The target is a PilZ domain-containing protein from Novosphingobium, and the sequence used here may be a single domain of it. Its binding site combines a stretch of β-strand with neighboring loops.

Target sequence: MLVKRAAGHEGNSWGAAPRGPVITATYRRGVLRAKVSVSELTCRSARIDSMDAVKPGMLVWITLPGLEARPATVDWTSGFTAGLSFEAPLHPAILDAILDGRIGSVH

The starting binder has 76 residues and meets the site with two helices: SDRERRRRILERRLRQVEANQQLMEERFEEFLRRNPDTEEDRERRERLRSLYESFSEQYEEEKEAIEEEIEELDRQ

This is the structural model for those sequences.
Amino acid sequence: MLVKRAAGHEGNSWGAAPRGPVITATYRRGVLRAKVSVSELTCRSARIDSMDAVKPGMLVWITLPGLEARPATVDWTSGFTAGLSFEAPLHPAILDAILDGRIGSVH
Amino acid sequence: SDRERRRRILERRLRQVEANQQLMEERFEEFLRRNPDTEEDRERRERLRSLYESFSEQYEEEKEAIEEEIEELDRQ
Repeated sequence: MLVKRAAGHEGNSWGAAPRGPVITATYRRGVLRAKVSVSELTCRSARIDSMDAVKPGMLVWITLPGLEARPATVDWTSGFTAGLSFEAPLHPAILDAILDGRIGSVH
Repeated sequence: SDRERRRRILERRLRQVEANQQLMEERFEEFLRRNPDTEEDRERRERLRSLYESFSEQYEEEKEAIEEEIEELDRQ
């Protein structure tokens, strides 16, 4: 007997709760401006939850708390989640301040 | 004229917002059809519905803002 089951299912990859701190940011693509949840934030990348239909390679703009809007490229999408990479990485001290709530956040 | 050019720009933006919203609605409806409502998925489904409602409201606000700008242009 041969087992051919793929790991995971389509339904199980959608809507997963973000891991770690979640930050609200402003997202812009063309004419759309929207608040999005940002998670898994690093100096070079982020995960967003968004209803905007994007594809890998698209350019978007993210305004993290306390910062100016910055360009990011869509690296991947899965359901209503997208992975972004920053063309200009965040400084590590700025990243730490955002994640600690020391910039643009009130508890 | 500058007014006519500005009006065409605004109308194109409005059509783009409308198209994006329609695509979002179609994607969300298809997703719901493919992922039946089960107790196991309740929290995930609620998060997605909240996300959808937030974006829908933001699309409506953007359309309203563009329409107001067109009306202001027409009053000049």

In the starting complex, helix 1 lies against target Val31, Met51, Ala53 and Phe80, while helix 2 runs from target Trp14 past Met51 to the strand around Ala34. All structures are computer models, and every binding outcome is a prediction drawn from them. Each variant carries mutations in the binder and is compared with the template, the best design up to that point.

## R27K and R45H

The predicted effect of R27K and R45H on binding is a large reduction. In the template, binder Arg27 hydrogen bonds to the backbone of target Met51 and Gly79 and rests against Ala53 and Phe80, while binder Arg45 lies on target Trp14. The variant cannot be placed reliably. Lysine may be unable to bridge backbone groups as arginine's broad guanidinium does, though R45H could also contribute.

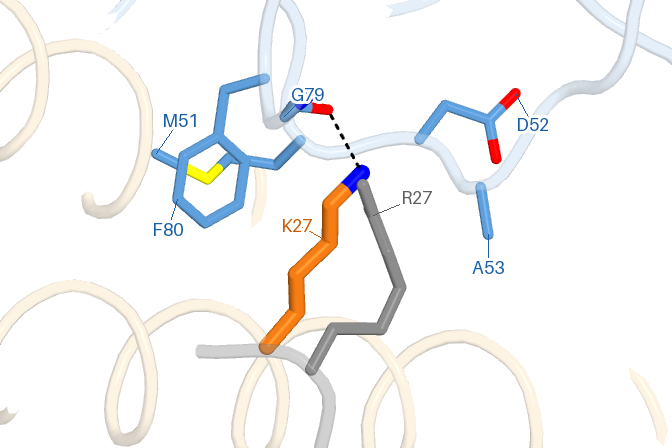
R27K beside target Met51, Gly79 and Phe80, with the old side chain gray, the new one orange and target residues blue. Dashes in these pictures mark polar contacts in a single prediction; a bond that most other predictions lack is treated as absent in the text.

## F31L and R34E

With F31L and R34E, predicted binding is far weaker than the template's. Binder Phe31 sits against target Trp14 and Phe80, whereas binder Arg34 has no lasting contact. No dependable complex emerges. Leucine may cover these aromatic residues less well than a ring, but the charge reversal at position 34 cannot be ruled out.

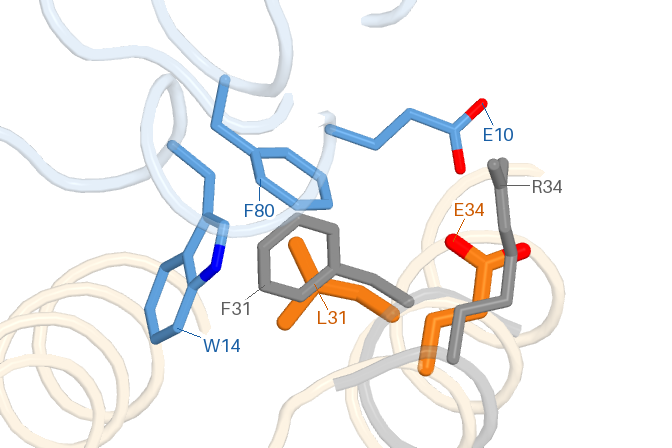
F31L and R34E laid onto the earlier pose, with target Glu10, Trp14 and Phe80.

## R13L and E62L

For the R13L/E62L variant, predicted affinity improves. Binder Arg13 and Glu62 only graze target Val31, but both leucines settle against it, and binder Leu48 gains contact with target Met51. Surrounding a valine with nonpolar side chains instead of charged ones plausibly explains the gain. This variant becomes the template.

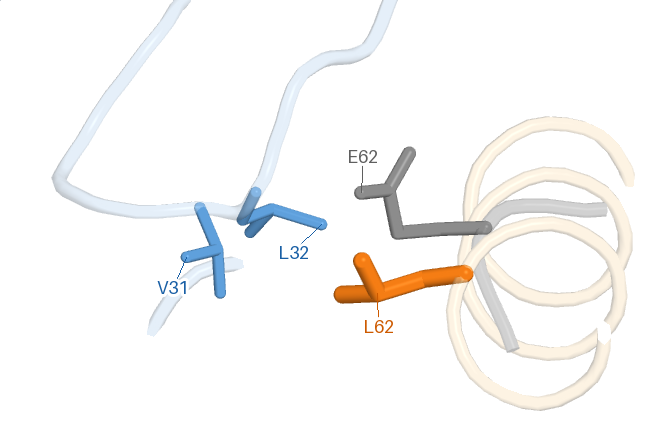
E62L near target Val31 and Leu32.

## L23W, R44L and L48V

The L23W/R44L/L48V variant is heavily impaired in predicted binding. Binder Trp23 keeps the contact with target Ala53, but Leu44 cannot make arginine's hydrogen bonds to the backbone of target Trp14 and Gly15. The shorter binder Val48 retains target Phe80 while losing Trp14 and Met51. Binder Arg27 and Phe28 also give up contacts with Met51, so the damage appears widespread.

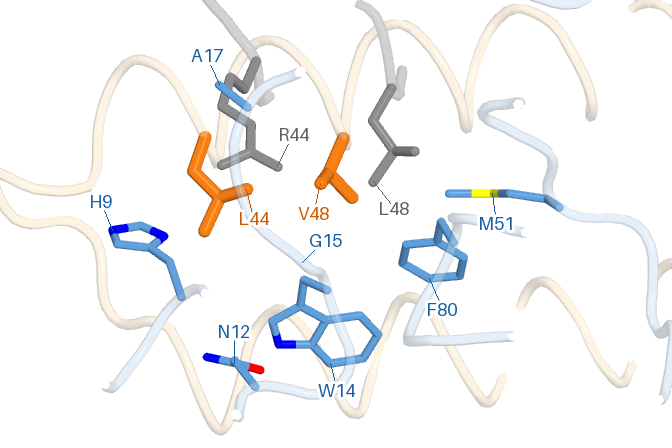
R44L and L48V near target Trp14, Gly15, Met51 and Phe80.

## S54N, F55T and Q58E

Given S54N, F55T and Q58E, the variant is expected to surpass the template. Binder Ser54 has no steady partner, whereas Asn54 hydrogen bonds to the backbone of target Lys35. Binder Thr55 keeps only target Ala34 and Met51 from phenylalanine's wider footprint, and position 58 trades target Ala34 for Arg33, whose charge suits glutamate. Binder Arg44 also gains a salt bridge with target Asp49 and a hydrogen bond to Thr81. These polar matches may outweigh the lost packing, and all three mutations are carried forward.

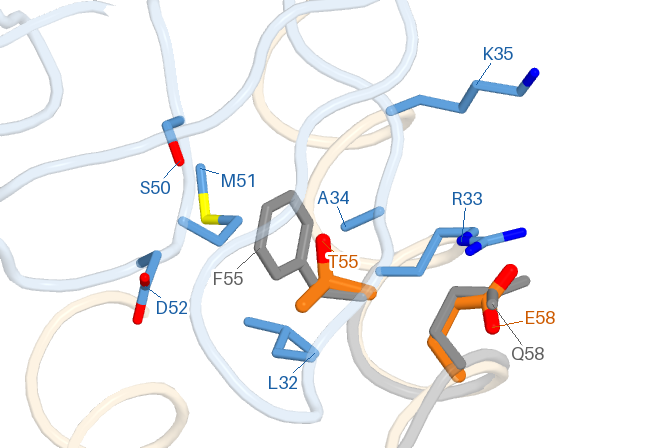
F55T and Q58E near target Arg33, Ala34, Lys35 and Met51.

## F31Y, D41T and R47L

Modeling F31Y, D41T and R47L stabilizes the complex. Binder Tyr31 keeps target Phe80 but leaves Trp14, as does position 41, and Leu47 rests on target Ser37 where arginine touched Val22. Binder Arg44 also comes away from target Trp14, which suggests that this tryptophan is dispensable. The contacts do not clearly explain the gain. This variant is the new template.

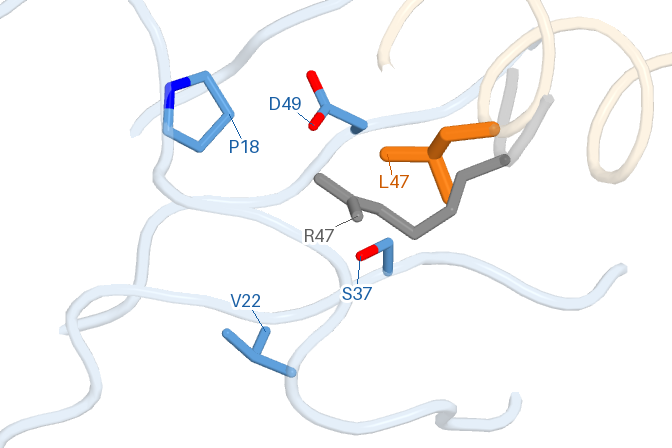
R47L among target Pro18, Val22, Ser37 and Asp49.

## E43F, L48E and L62S

Together, E43F, L48E and L62S sharply reduce predicted binding, leaving no trustworthy pose. Binder Glu43 has no steady contact in the template, but Leu48 covers target Met51 and Phe80, and Leu62 covers target Val31. A charge at the first patch and a small polar group at the second probably suit these nonpolar surfaces poorly.

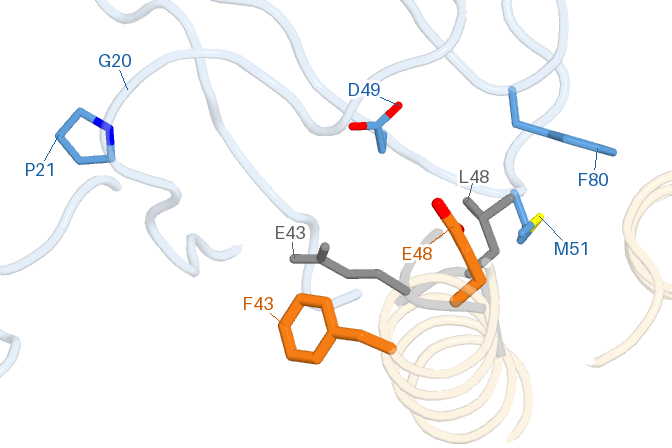
L48E and E43F with target Pro21, Asp49, Met51 and Phe80.

## M24E, Y31F and E58F

With M24E, Y31F and E58F, predicted binding falls far below the template's, and the binder's placement is uncertain. M24E puts a charge where methionine meets target Met51, E58F removes the acid beside target Arg33, and Y31F takes the hydroxyl off the ring against target Phe80. Any of these could matter.

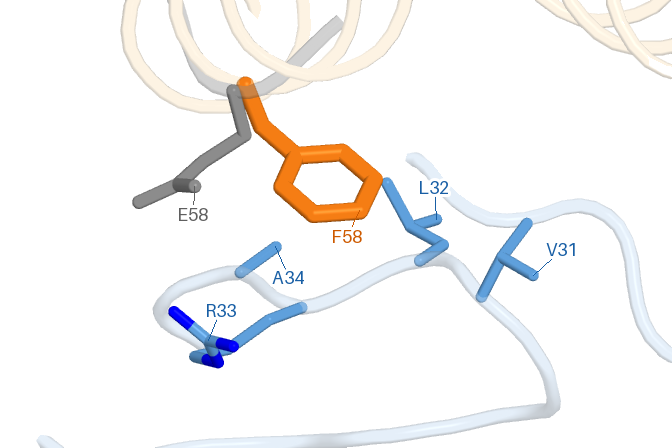
E58F laid onto the earlier pose, near target Leu32, Arg33 and Ala34.

## E18Q, R34K and Y52F

For the E18Q/R34K/Y52F variant, predicted affinity holds roughly steady. Binder positions 18 and 34 make no lasting contact before or after, and Phe52 lies on target Met51 just as tyrosine does. The ring seems sufficient here without its hydroxyl. The template stays as it is.

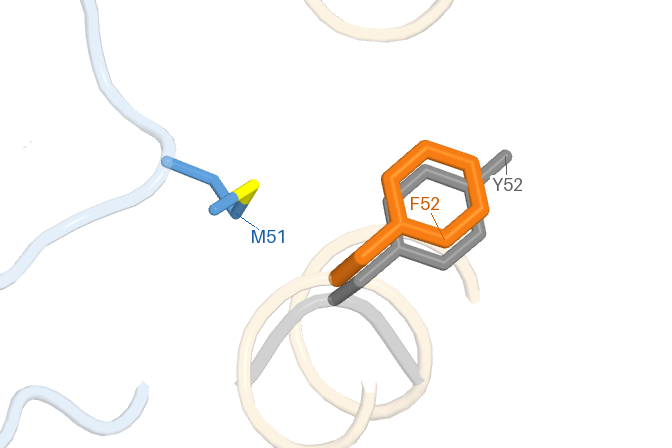
Y52F against target Met51.

## Y31I, E43A and L51M

The Y31I/E43A/L51M variant is predicted to bind much more weakly. Binder Ile31 touches target Trp14 and Met51 as well as Phe80, and position 43 stays off the interface. The methionine at binder position 51 keeps target Val36 but exchanges Asp49 and Met51 for Lys35 and Ser37. The binder shifts, with its Arg27 losing target Gly79 and Phe80 and its Leu48 losing Phe80. The new contacts apparently fail to compensate.

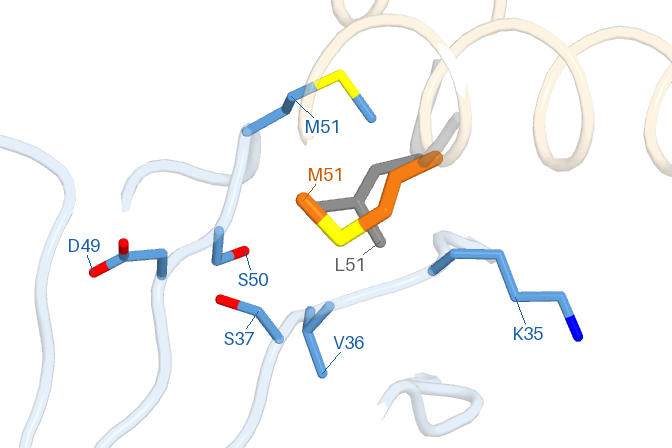
L51M near target Lys35, Val36, Ser37, Asp49 and Met51.

## L48I and L62F

Given L48I and L62F, the variant is expected to fall far short of the template. Binder Ile48 keeps target Phe80 but loses Met51, as valine did, and Phe62 only skims target Val31, which leucine packs against. Both replacements are hydrophobic, so shape is the likely problem.

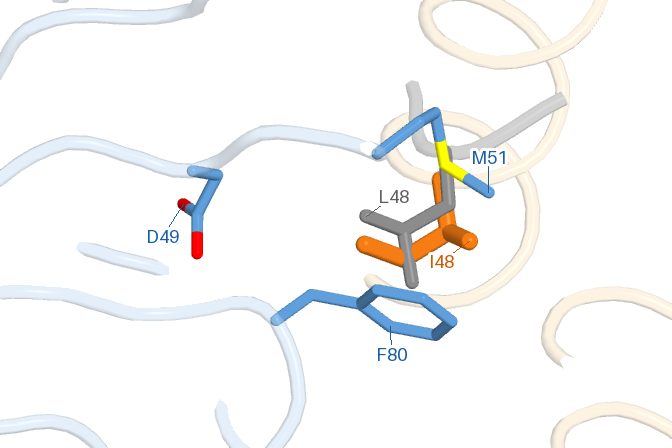
L48I near target Asp49, Met51 and Phe80.

## R27I, F28N and E58Q

Modeling R27I, F28N and E58Q destabilizes the complex. Binder Ile27 touches target Gly79 and Phe80 but cannot make arginine's hydrogen bonds. Binder Asn28 abandons the phenylalanine's contacts with target Met51 and Phe80, and the uncharged Gln58 only brushes target Arg33 and its neighbors. A new hydrogen bond from binder Asn20 to target Asp52 seems too little to offset these losses.

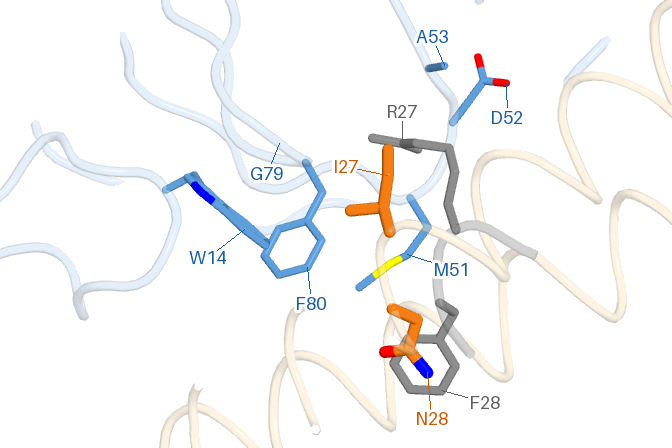
R27I and F28N near target Met51, Gly79 and Phe80.

## M24L, Y31F and L47N

The predicted effect of M24L, Y31F and L47N is a large drop in binding. Binder Leu24 and Phe31 keep their respective contacts with target Met51 and Phe80. However, binder Asn47 loses leucine's contact with target Ser37, and binder Phe28 parts from target Met51. These modest changes do not fully explain so large a drop.

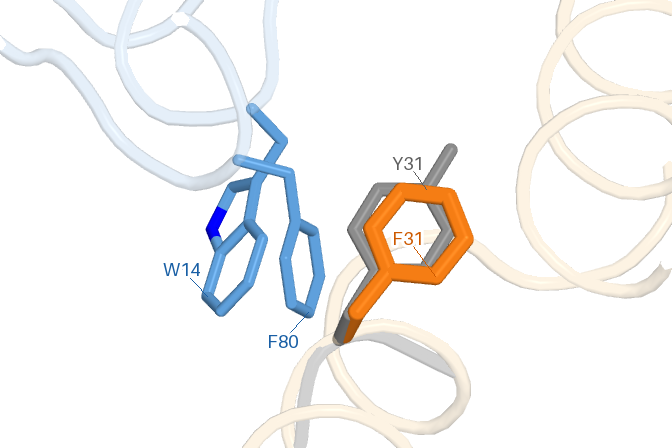
Y31F near target Trp14 and Phe80, with the old binder laid onto the new pose.

## R27V, T55W and E58A

With R27V, T55W and E58A, predicted binding is greatly weakened. Binder Val27 touches target Trp14 and Phe80 without arginine's hydrogen bonds, and Ala58 hardly reaches target Arg33. Binder Trp55 extends well beyond threonine's footprint, to target Tyr27, Leu32, Ser50 and Asp52, and hydrogen bonds to the Lys35 backbone. The pose moves and binder Phe28 and Leu48 lose target Met51, perhaps because the indole displaces the helices.

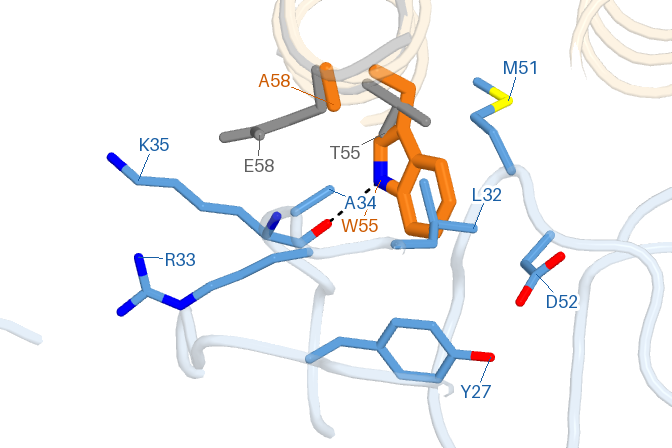
T55W and E58A near target Tyr27, Arg33, Lys35 and Met51, with the old binder laid onto the new pose.

## M24F, F28I and T55W

For the M24F/F28I/T55W variant, predicted affinity declines steeply. Binder Phe24 still meets target Met51, Ile28 still meets Met51 and Phe80, and Trp55 makes the same broad contacts as in the previous variant. Binder Glu58 slips from target Arg33 to Ala34. Crowding by tryptophan would fit both results, although the contacts alone do not establish it.

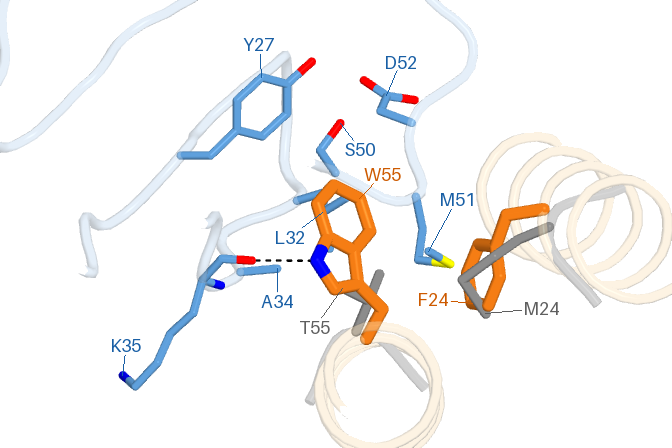
T55W and M24F near target Tyr27, Leu32, Lys35 and Met51.

## V17I and F28A

The V17I/F28A variant is impaired in predicted binding. Binder position 17 goes from a marginal touch on target Val31 to no steady contact. Binder Ala28 loses target Met51 and scarcely reaches Phe80, so removal of the ring is the likelier cause.

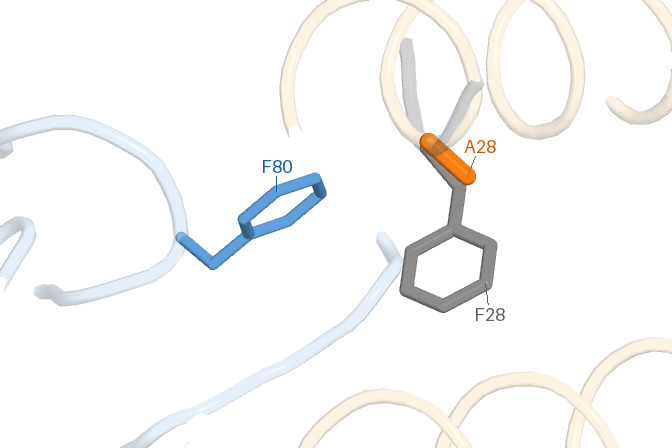
F28A beside target Phe80, with the old binder laid onto the new pose.

## R27H and N54D

Given R27H and N54D, the variant is expected to bind less well than the template. Binder Asp54 preserves asparagine's packing and backbone hydrogen bond at target Lys35. Binder His27 retains only target Phe80, losing Ala53 and the hydrogen bonds to Met51 and Gly79. This points to histidine's shorter reach, although the mutations are not tested separately.

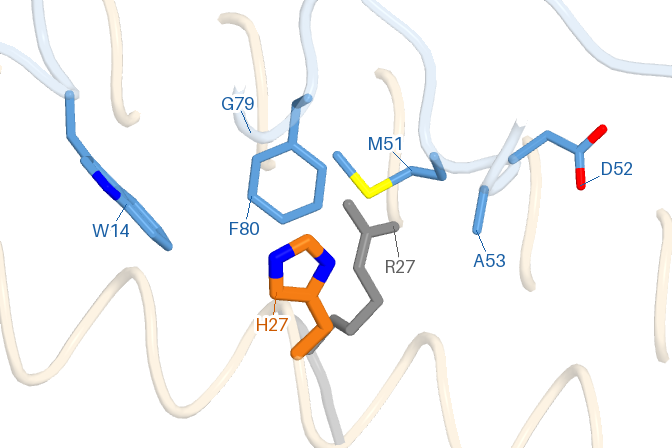
R27H near target Met51, Ala53, Gly79 and Phe80.

## Final design

The best design overall is the F31Y/D41T/R47L variant, which also carries R13L, E62L, S54N, F55T and Q58E. Its interface is modeled with confidence, and its predicted binding is far better than that of the starting design.

Final sequence: SDRERRRRILERLLRQVEANQQLMEERFEEYLRRNPDTEETRERRELLRSLYENTSEEYEELKEAIEEEIEELDRQ

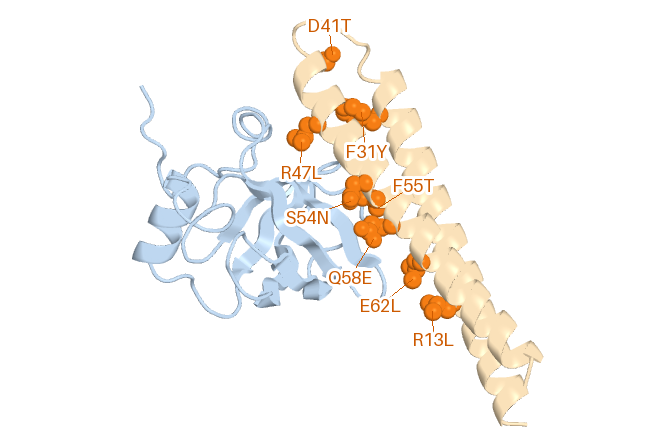
The whole final complex, with the target pale blue, the binder pale orange and side chains that differ from the start as orange spheres.

## What the target favors

The predictions favor close nonpolar packing around target Met51 and Phe80, supplied by binder Met24, Phe28, Tyr31, Leu48, Leu51, Tyr52 and Thr55. Position 52 tolerates phenylalanine, while position 48 does best with leucine. Along the strand, leucines at binder positions 13 and 62 cover target Val31, Tyr59 covers target Leu32, and Leu47 meets target Ser37.

The favored polar contacts flank this core. Binder Arg27 reaches the backbone of target Met51 and Gly79, and binder Arg44 engages target Asp49 and Thr81. Binder Asn54 bonds to the backbone of target Lys35, and binder Glu58 lies beside target Arg33.

The predictions argue against replacing binder Arg27 or Tyr31, shrinking Phe28, putting charged or β-branched residues at 48, adding charge at 24, or placing tryptophan at 55 or phenylalanine at 62. Extra contact with target Trp14 does not appear worth pursuing. Because every variant combines mutations, these preferences for individual positions remain inferences.